# Substitutions in a nanobody designed against a bacterial PqqD family protein

Target, a bacterial PqqD family protein: MTGTLSLRSTVVAGEGQVSSDIGGEVAILDLKAGTYYGLEGIGARVWELIQQPRRVCEIRDALLEEYEVEPGRCERDLLALFRRMSDEGLVEIRN

Starting nanobody, numbered sequentially along the chain: QVQLVESGGGSVQAGGSLRLSCAASGNTLDIRYFGWFRQAPGKEREGVAALNTDDGRTYYADSVKGRFTVSLDNAKNTVYLQMNSLKPEDTALYYCAAPIGIMLGRWDSEKGYDYWGQGTQVTVSA

Predicted complex (target, then binder):
């Protein structure tokens, strides 16, 4: 089964990690695995946006307003990022 | 869809210098980070240096700070690692790496990088 992640999907940060913003970088600790992750720039902003449930398209639209990015690239980068986060257990995807 | 090719490795005596190159080809417009890693025989691969291509920020392992410099030539899609004051403990296979899109991981963690070169050998004799 390929995941059903799409622009219509809702994404929210999972429970079971703690995170902090240090100088514009987000550090995420997965408490069960003891694994650290980092995000900065657009990635850090995405993490902030998904602290509450949000649709991928709403995240894209917010980023297009805040950053000078090509829309197709923004969509591809977002979907790829959320797929990786889901594979690592950092987010919940709701369809 | 991104290919990374390292070059510039070789043998040098302690105190010498080498400049490694990592040429990127393919769909390179989306590369936001380049990382340099190294692996000495019998040891785990470790992050050495990295460059954030969006803002030019650089990162270095404590063991190489002040001796190594990472830089980017946008026109050639090539990242460099200038290695000065080389020590025998710098002997390793050096790899260039890049993530797909937005990196999920620390600059020095292999987990955040998707594309890897074949490596170039650096040997520093006493």
């Amino acid at each position: 089964m390929t995941g059903t992640l799409s622009l219509r999907s809702t994404v929210v940060a999972g429970e079971g990690q703690v995170s902090s913003d240090i100088g514009g970088e987000v550090a995420i600790l997965d408490l069960k695995a003891g694994t650290y992750y980092g995000l900065e720039g657009i990635g850090a902003r995405v993490w902030e946006l998904i602290q509450q449930p949000r649709r991928v398209c709403e995240i894209r639209d917010a980023l297009l307003e805040e950053y000078e990015v090509e829309p197709g690239r923004c969509e591809r980068d977002l979907l790829a990022l959320f797929r990786r986060m889901s594979d690592e257990g950092l987010v919940e995807i709701r369809n | 869809q991104v290919q990374l090719v390292e070059s510039g490795g070789g043998s040098v005596q302690a105190g010498g210098s080498l400049r490694l190159s990592c040429a990127a080809s393919g769909n390179t417009l989306d590369i936001r980070y380049f990382g340099w890693f190294r692996q000495a025989p019998g040891k785990e691969r470790e992050g050495v240096a990295a460059l954030n291509t969006d803002d030019g920020r650089t990162y270095y392992a404590d063991s190489v700070k002040g001796r190594f410099t990472v830089s980017l030539d946008n026109a050639k899609n090539t990242v460099y690692l200038q290695m000065n004051s080389l020590k025998p403990e710098d002997t390793a296979l050096y790899y260039c790496a890049a993530p797909i899109g937005i990196m999920l991981g620390r600059w020095d963690s292999e987990k955040g990088y998707d594309y890897w070169g074949q490596g170039t050998q650096v040997t520093v004799s006493a």

All structures and binding outcomes below came from computational prediction, not from measurement.

Step 1. The starting nanobody served as the template, the best design so far. Its isoleucine 102, in CDR3, lay against the target's helical Asp77 and Leu81 and was changed to valine. After this substitution, the binder was predicted to bind far more loosely. No reliable pose emerged; valine, one carbon shorter, may have left this site underfilled.

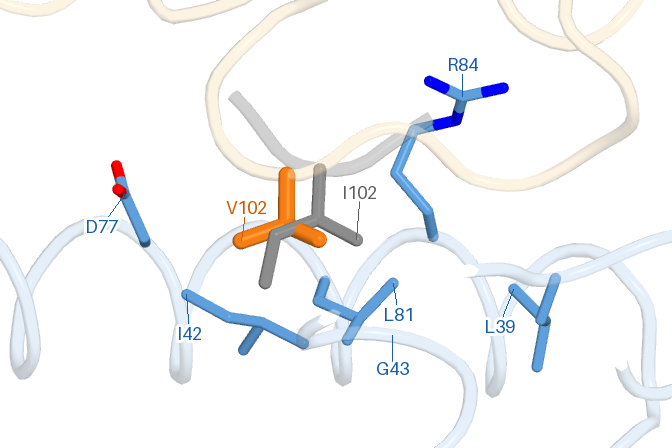
Isoleucine 102 to valine near target Ile42, Asp77 and Leu81, with the old side chain gray, the new one orange and target residues blue. Throughout, dashed lines are the polar contacts of just the one model drawn; the discussion ignores those that don't recur across predictions.

Step 2. Tyrosine 33 in CDR1, which rested against target Glu40 and hydrogen-bonded to it, was changed to isoleucine. The variant was expected to bind on par with the template, which was retained. Ile33 made no lasting contact, and the binder's Arg57 and Lys111 lost their salt bridges to target Glu40 and Glu88. Arg57 gained a hydrogen bond to the target's Gly23 backbone, perhaps compensating.

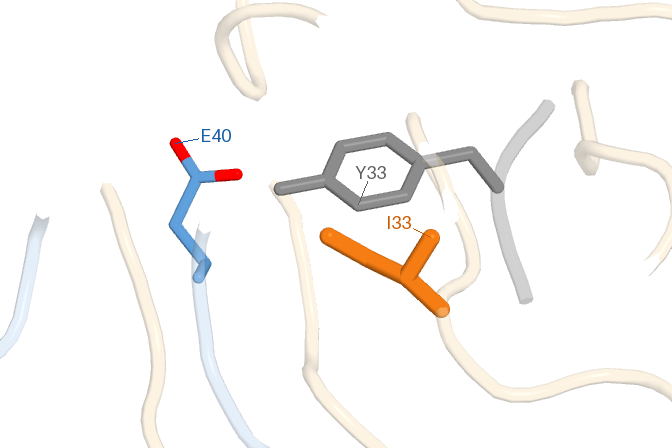
Tyrosine 33 to isoleucine, with target Glu40.

Step 3. Lysine 111 in CDR3, which leaned on target Tyr37 and paired with Glu88, was changed to tryptophan. Relative to the template, this seemed to disfavor complex formation in the prediction. The variant could not be placed reliably, possibly because a rigid, uncharged ring suited the site less than flexible lysine.

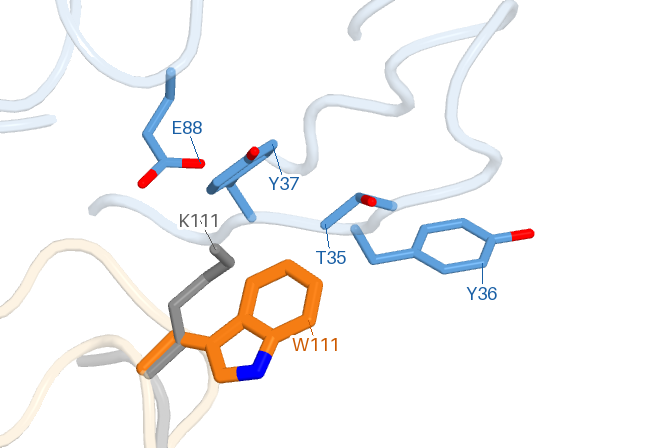
Lysine 111 to tryptophan, overlaid on the template's pose, with target Tyr37 and Glu88.

Step 4. Arginine 32 in CDR1 was changed to tyrosine, and isoleucine 100 in CDR3 to threonine. The arginine had formed a salt bridge with target Asp77, close to the like-charged Arg73; the isoleucine had grazed Arg84. For predicted binding, the pair was detrimental. The pose was uncertain, and although losing the salt bridge was a plausible cause, the two effects could not be separated.

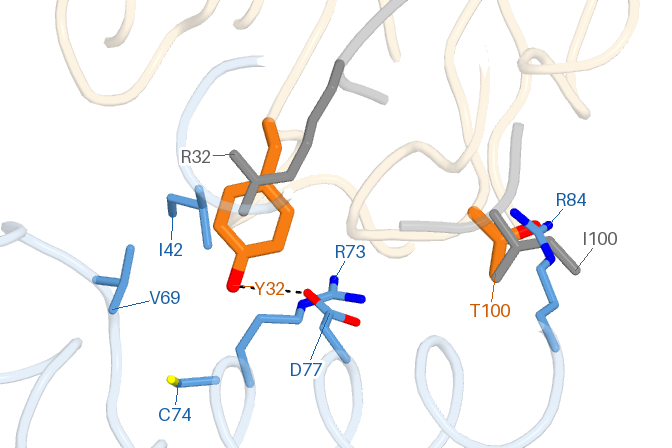
Arginine 32 to tyrosine and isoleucine 100 to threonine, with target Arg73, Asp77 and Arg84.

Step 5. Leucine 29 in CDR1 was changed to tyrosine, and leucine 104 in CDR3 to threonine. The former had brushed target Arg73, while the latter nestled among Tyr37, Leu39, Arg84, Met85 and Leu90. Incorporating both sharply reduced predicted affinity. No dependable pose resulted. A small polar residue in that largely hydrophobic pocket was the likelier cause, though neither substitution was tested alone.

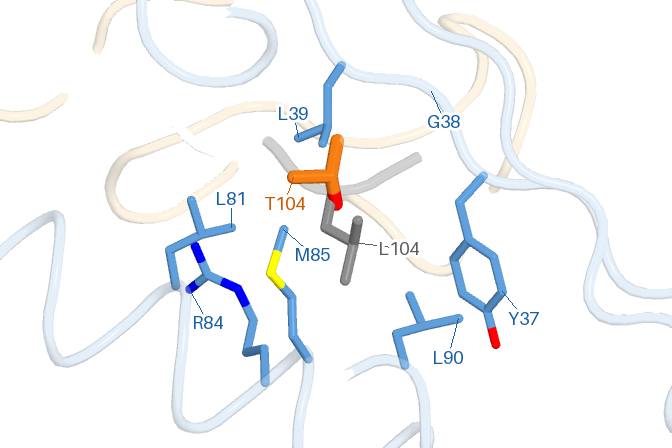
Leucine 104 to threonine, overlaid on the template's pose, with target Tyr37, Leu39, Met85 and Leu90.

Step 6. Lysine 111, the partner of target Tyr37 and Glu88, was changed to leucine. This binder was modelled as binding more loosely than the template. As with tryptophan, its placement was unresolved, suggesting a preference for a long, charged side chain. The salt bridge was probably not the whole explanation, since it had vanished without evident cost in step 2.

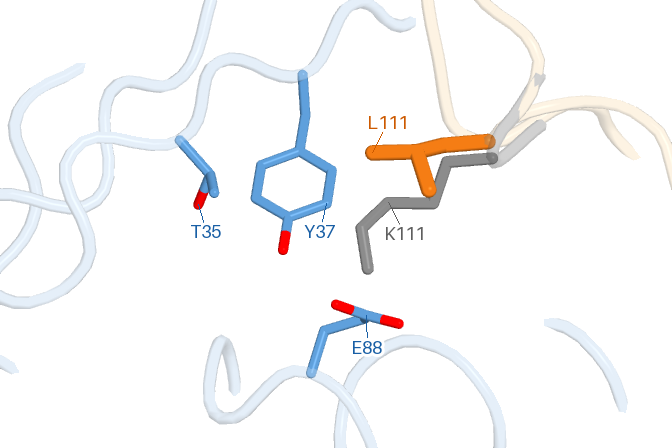
Lysine 111 to leucine, with target Tyr37 and Glu88.

Step 7. Glycine 101 and aspartate 114, both in CDR3 and in marginal contact with target Asp77 and Arg84 respectively, were each changed to leucine. After these substitutions, predicted binding was much weaker. No credible pose was found. Restricting the loop at the glycine or removing a negative charge near Arg84 could each have been responsible.

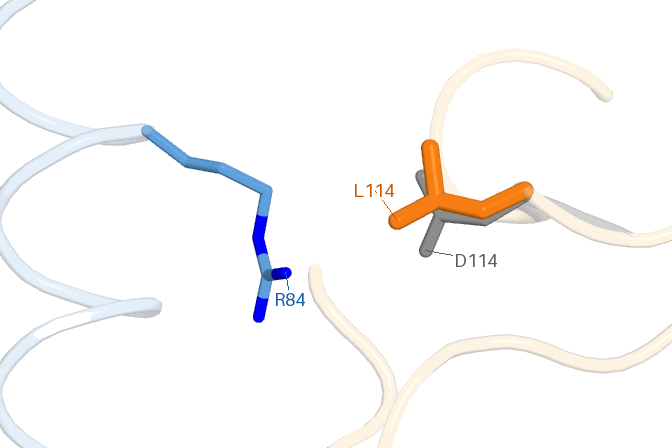
Aspartate 114 to leucine, overlaid on the template's pose, with target Arg84.

Step 8. Arginine 106 in CDR3, which only skimmed target Gly38, was changed to phenylalanine. The variant was expected to bind more strongly and became the template. Phe106 lay across the target's strand residues Ala27, Tyr36, Tyr37 and Gly38. A flat, nonpolar ring probably covered this uncharged surface better than arginine had.

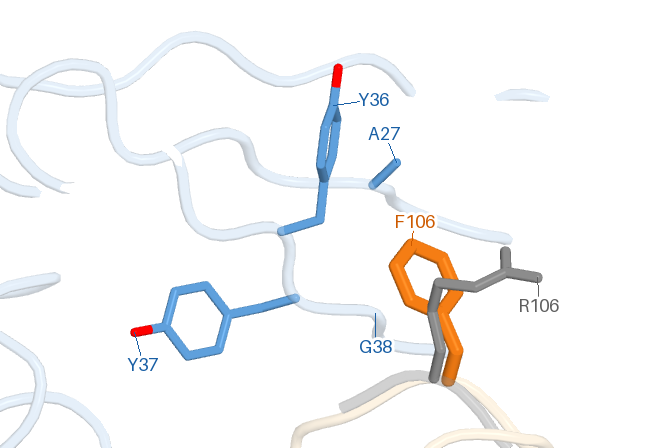
Arginine 106 to phenylalanine, with target Ala27, Tyr36, Tyr37 and Gly38.

Step 9. Aspartate 30 in CDR1, which held target Arg73 through a salt bridge and a backbone hydrogen bond, was changed to arginine. Relative to the template, this strongly disfavored the modelled complex. The binder had no well-defined pose, consistent with repulsion between the new arginine and Arg73.

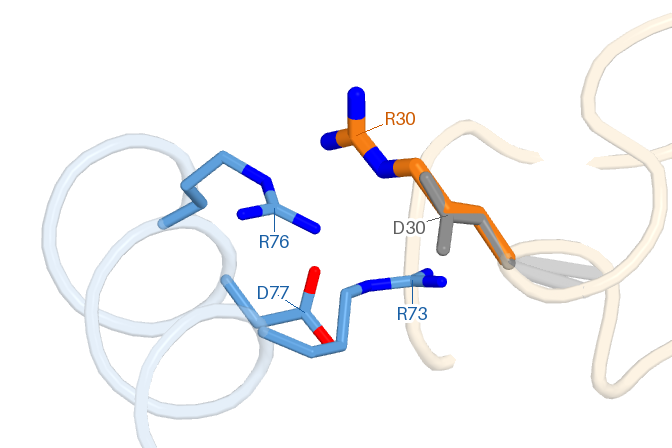
Aspartate 30 to arginine, overlaid on the template's pose, with target Arg73, Arg76 and Asp77.

Step 10. Aspartate 54 in CDR2 was changed to glutamate, and isoleucine 100 to tyrosine; neither had a persistent target contact in the template. For predicted binding, the pair was beneficial, and both were carried forward. Glu54 just reached target Ile42, while Tyr100 settled against Ala80 and made a hydrogen bond involving backbone with Arg84. The larger ring may have covered more of the helix, but the gain could not be assigned to either substitution.

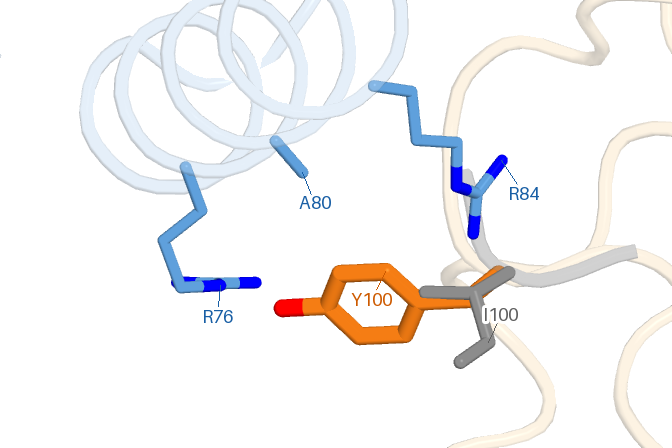
Isoleucine 100 to tyrosine, with target Arg76, Ala80 and Arg84.

Step 11. Tyrosine 59 in CDR2, then hydrogen-bonded to target Glu40, was changed to arginine. Incorporating it raised predicted affinity, and the variant became the template. Arg59 lay along target Glu25 and formed salt bridges with both Glu25 and Glu40, so a positive charge apparently suited this acidic patch. Elsewhere, the binder's Ile102 gained contact with target Ile42, while its Asp30 and Arg57 lost their salt bridges to Arg73 and Glu40.

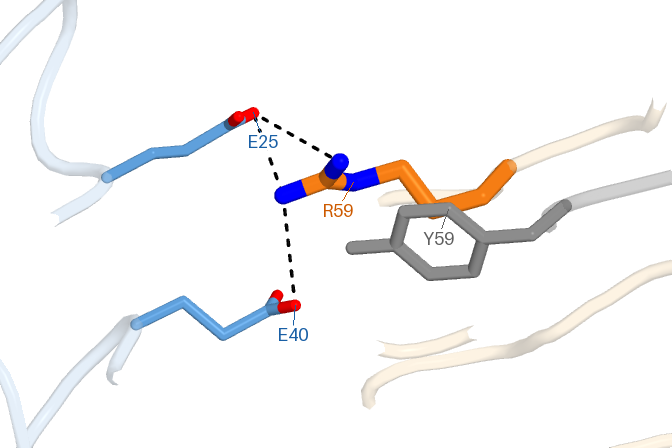
Tyrosine 59 to arginine, with target Glu25 and Glu40.

Step 12. Leucine 29, at the fringe of target Arg73, was changed to asparagine, and phenylalanine 106, on the Ala27 and Tyr36 to Gly38 surface, to tryptophan. This binder was predicted to bind far more loosely. Its pose was indeterminate. Tryptophan may have been too large for the site, although the asparagine could also have contributed.

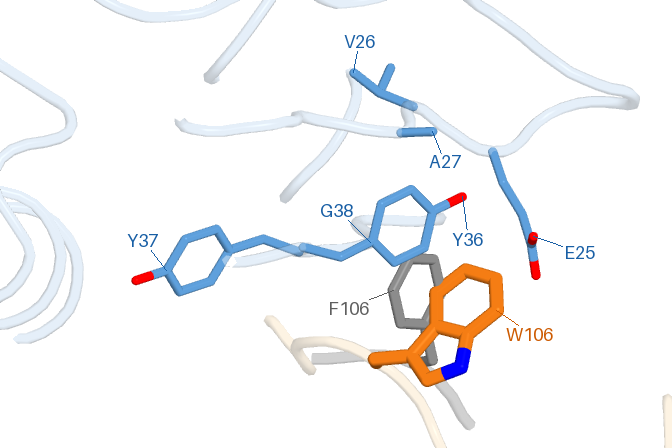
Phenylalanine 106 to tryptophan, with target Ala27, Tyr36, Tyr37 and Gly38.

Step 13. Phenylalanine 106, covering the same strand surface, was changed on its own to isoleucine. After this substitution, the binder was expected to bind more loosely. Ile106 kept only the contact with target Tyr36, suggesting that the ring's breadth mattered as well as its hydrophobicity.

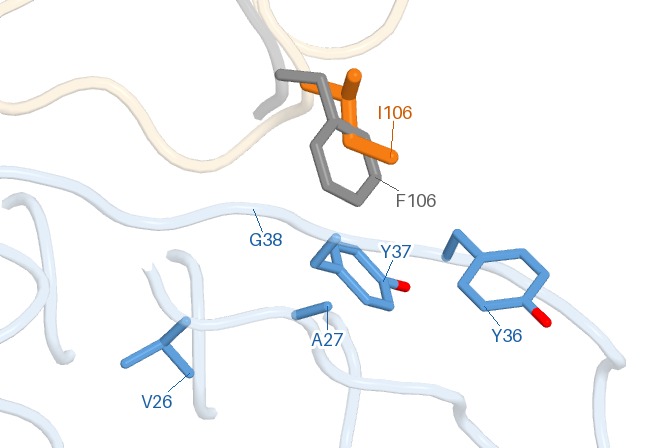
Phenylalanine 106 to isoleucine, with target Ala27, Tyr36, Tyr37 and Gly38.

Step 14. Leucine 29, in light contact with target Arg73, was changed to glutamine. The variant's predicted binding matched that of the template, which was kept. Gln29 made a hydrogen bond involving backbone with Arg73, but this peripheral contact apparently added little.

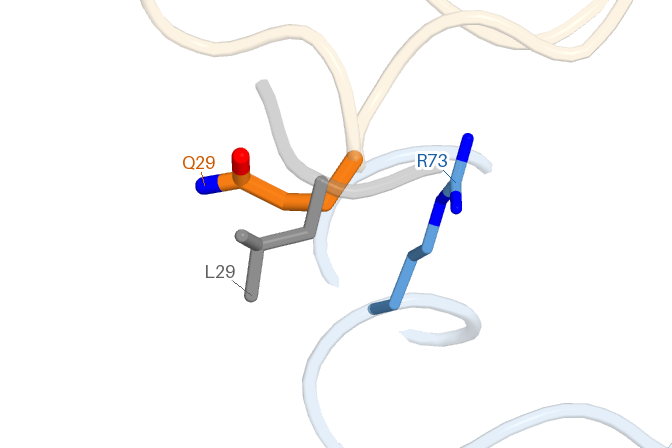
Leucine 29 to glutamine, with target Arg73.

Step 15. Leucine 104, seated among target Tyr37, Leu39, Met85 and Leu90, was changed to serine. Relative to the template, this heavily disfavored predicted complex formation. No trustworthy pose remained. Serine probably could not fill the hydrophobic pocket, in keeping with the threonine variant of step 5.

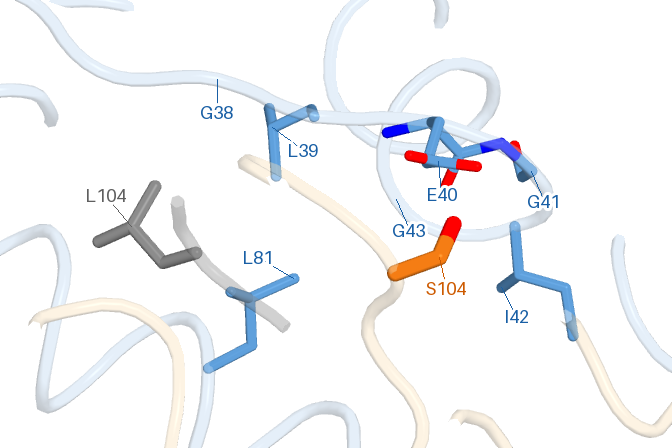
Leucine 104 to serine, overlaid on the template's pose, with target Leu39, Ile42 and Leu81.

Step 16. Glutamate 54, which lightly touched target Ile42 and Val69, was changed to arginine. For computed binding, this was severely detrimental. The pose shifted and Arg54 found no stable partner; the binder's Asp114 lost a salt bridge with target Arg84, while its Arg57 came to rest on Glu25. The slight contacts at position 54 did not explain so large an effect.

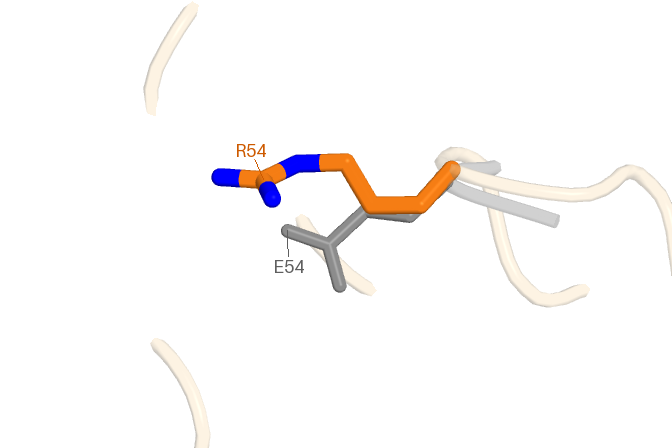
Glutamate 54 to arginine, with the template overlaid on the new pose and no target residue near enough to draw.

Step 17. Glycine 105 in CDR3, joined to target Gly38 by a hydrogen bond between the two backbones, was changed to asparagine. Incorporating it greatly reduced predicted affinity. The hydrogen bond survived, and the binder's Asp30 regained its salt bridge with target Arg73, so the contacts did not account for the loss. The loop may have needed a conformation that glycine adopts most easily.

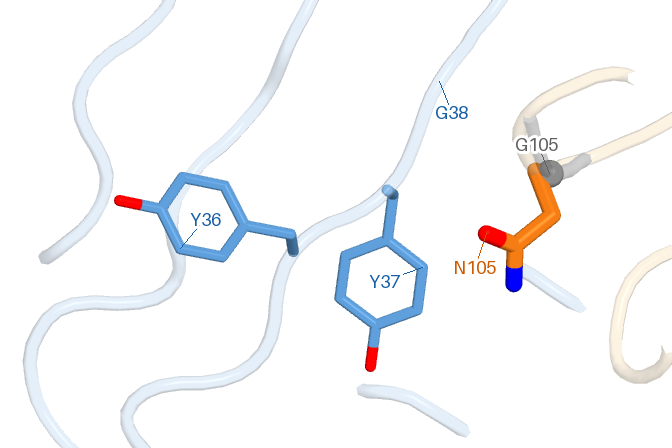
Glycine 105 to asparagine, with target Tyr36, Tyr37 and Gly38.

Step 18. Leucine 104 was changed to glycine, and phenylalanine 106 to tyrosine; they had occupied the target's Leu39 pocket and the neighboring strand surface, respectively. This binder was modelled as binding far more loosely. It could not be positioned with confidence. Given step 15, emptying the pocket probably sufficed, leaving the tyrosine's own effect unknown.

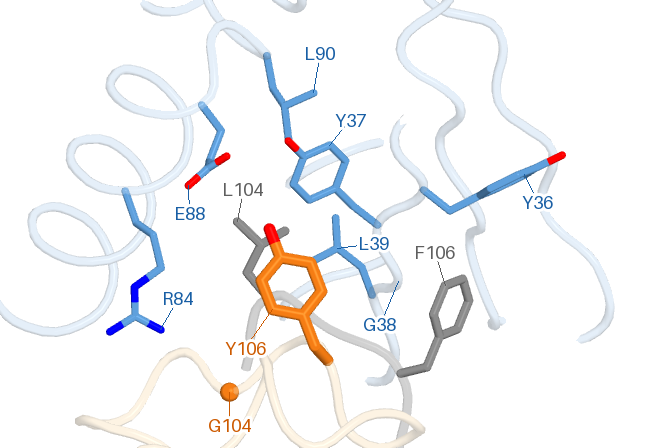
Leucine 104 to glycine and phenylalanine 106 to tyrosine, overlaid on the template's pose, with target Tyr36, Tyr37, Leu39 and Leu90.

Step 19. Leucine 104, in the same pocket, was changed to phenylalanine, and glycine 105, bonded to the target's Gly38 backbone, to serine. After these substitutions, predicted binding was much weaker. The binder took a different pose, with Phe104 against target Ile42, Cys74, Asp77 and Leu78, and the Ser105 backbone bonded to that of Glu40. Either an oversized ring or the loss of glycine could have displaced the loop.

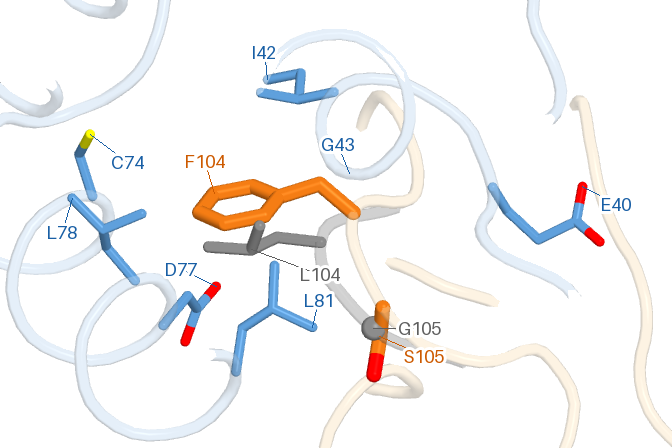
Leucine 104 to phenylalanine and glycine 105 to serine, with the template overlaid on the new pose beside target Glu40, Ile42, Cys74, Asp77 and Leu78.

The best design came from step 11 and carried aspartate 54 to glutamate, tyrosine 59 to arginine, isoleucine 100 to tyrosine and arginine 106 to phenylalanine. It was predicted to bind far better than the starting nanobody, with moderate confidence in the modelled interface.

Final nanobody: QVQLVESGGGSVQAGGSLRLSCAASGNTLDIRYFGWFRQAPGKEREGVAALNTEDGRTRYADSVKGRFTVSLDNAKNTVYLQMNSLKPEDTALYYCAAPYGIMLGFWDSEKGYDYWGQGTQVTVSA

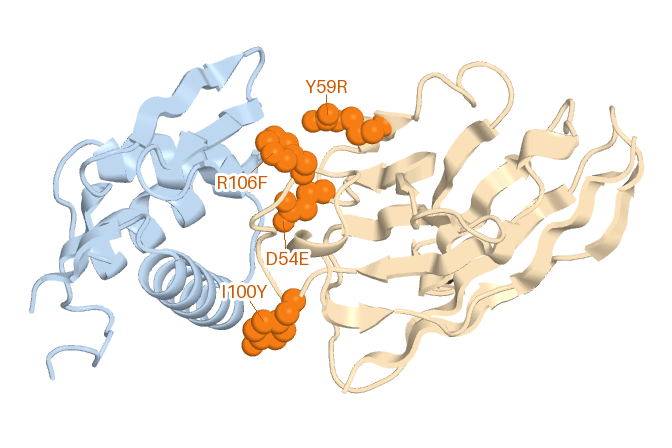
The final complex, with the target pale blue, the binder pale orange and side chains that differ from the start as orange spheres.

Against this target, the predictions favored a closely fitted, hydrophobic CDR3. It placed isoleucine at 102 against target Ile42, Asp77 and Leu81, and leucine at 104 among Tyr37, Leu39, Met85 and Leu90. Glycine at 105 paired with the target's Gly38 backbone, and phenylalanine at 106 covered the adjacent strands. Tyrosine at 100, over target Ala80, was favored together with glutamate at 54.

Around this core, the predictions favored complementary charges: the binder's Arg57 and Arg59 at the acidic patch of target Glu25 and Glu40, its Arg32 at Asp77, and its Asp114 at Arg84. Positions 29 and 33 were more forgiving, each tolerating a substitution.

The predictions disfavored valine at 102, small or polar residues at 104, replacement of glycine 105, isoleucine at 106, arginine at 30 or 54, and hydrophobic replacements for lysine 111. Larger rings at 104 and 106 appeared only in disfavored pairs, so the case against them was less certain.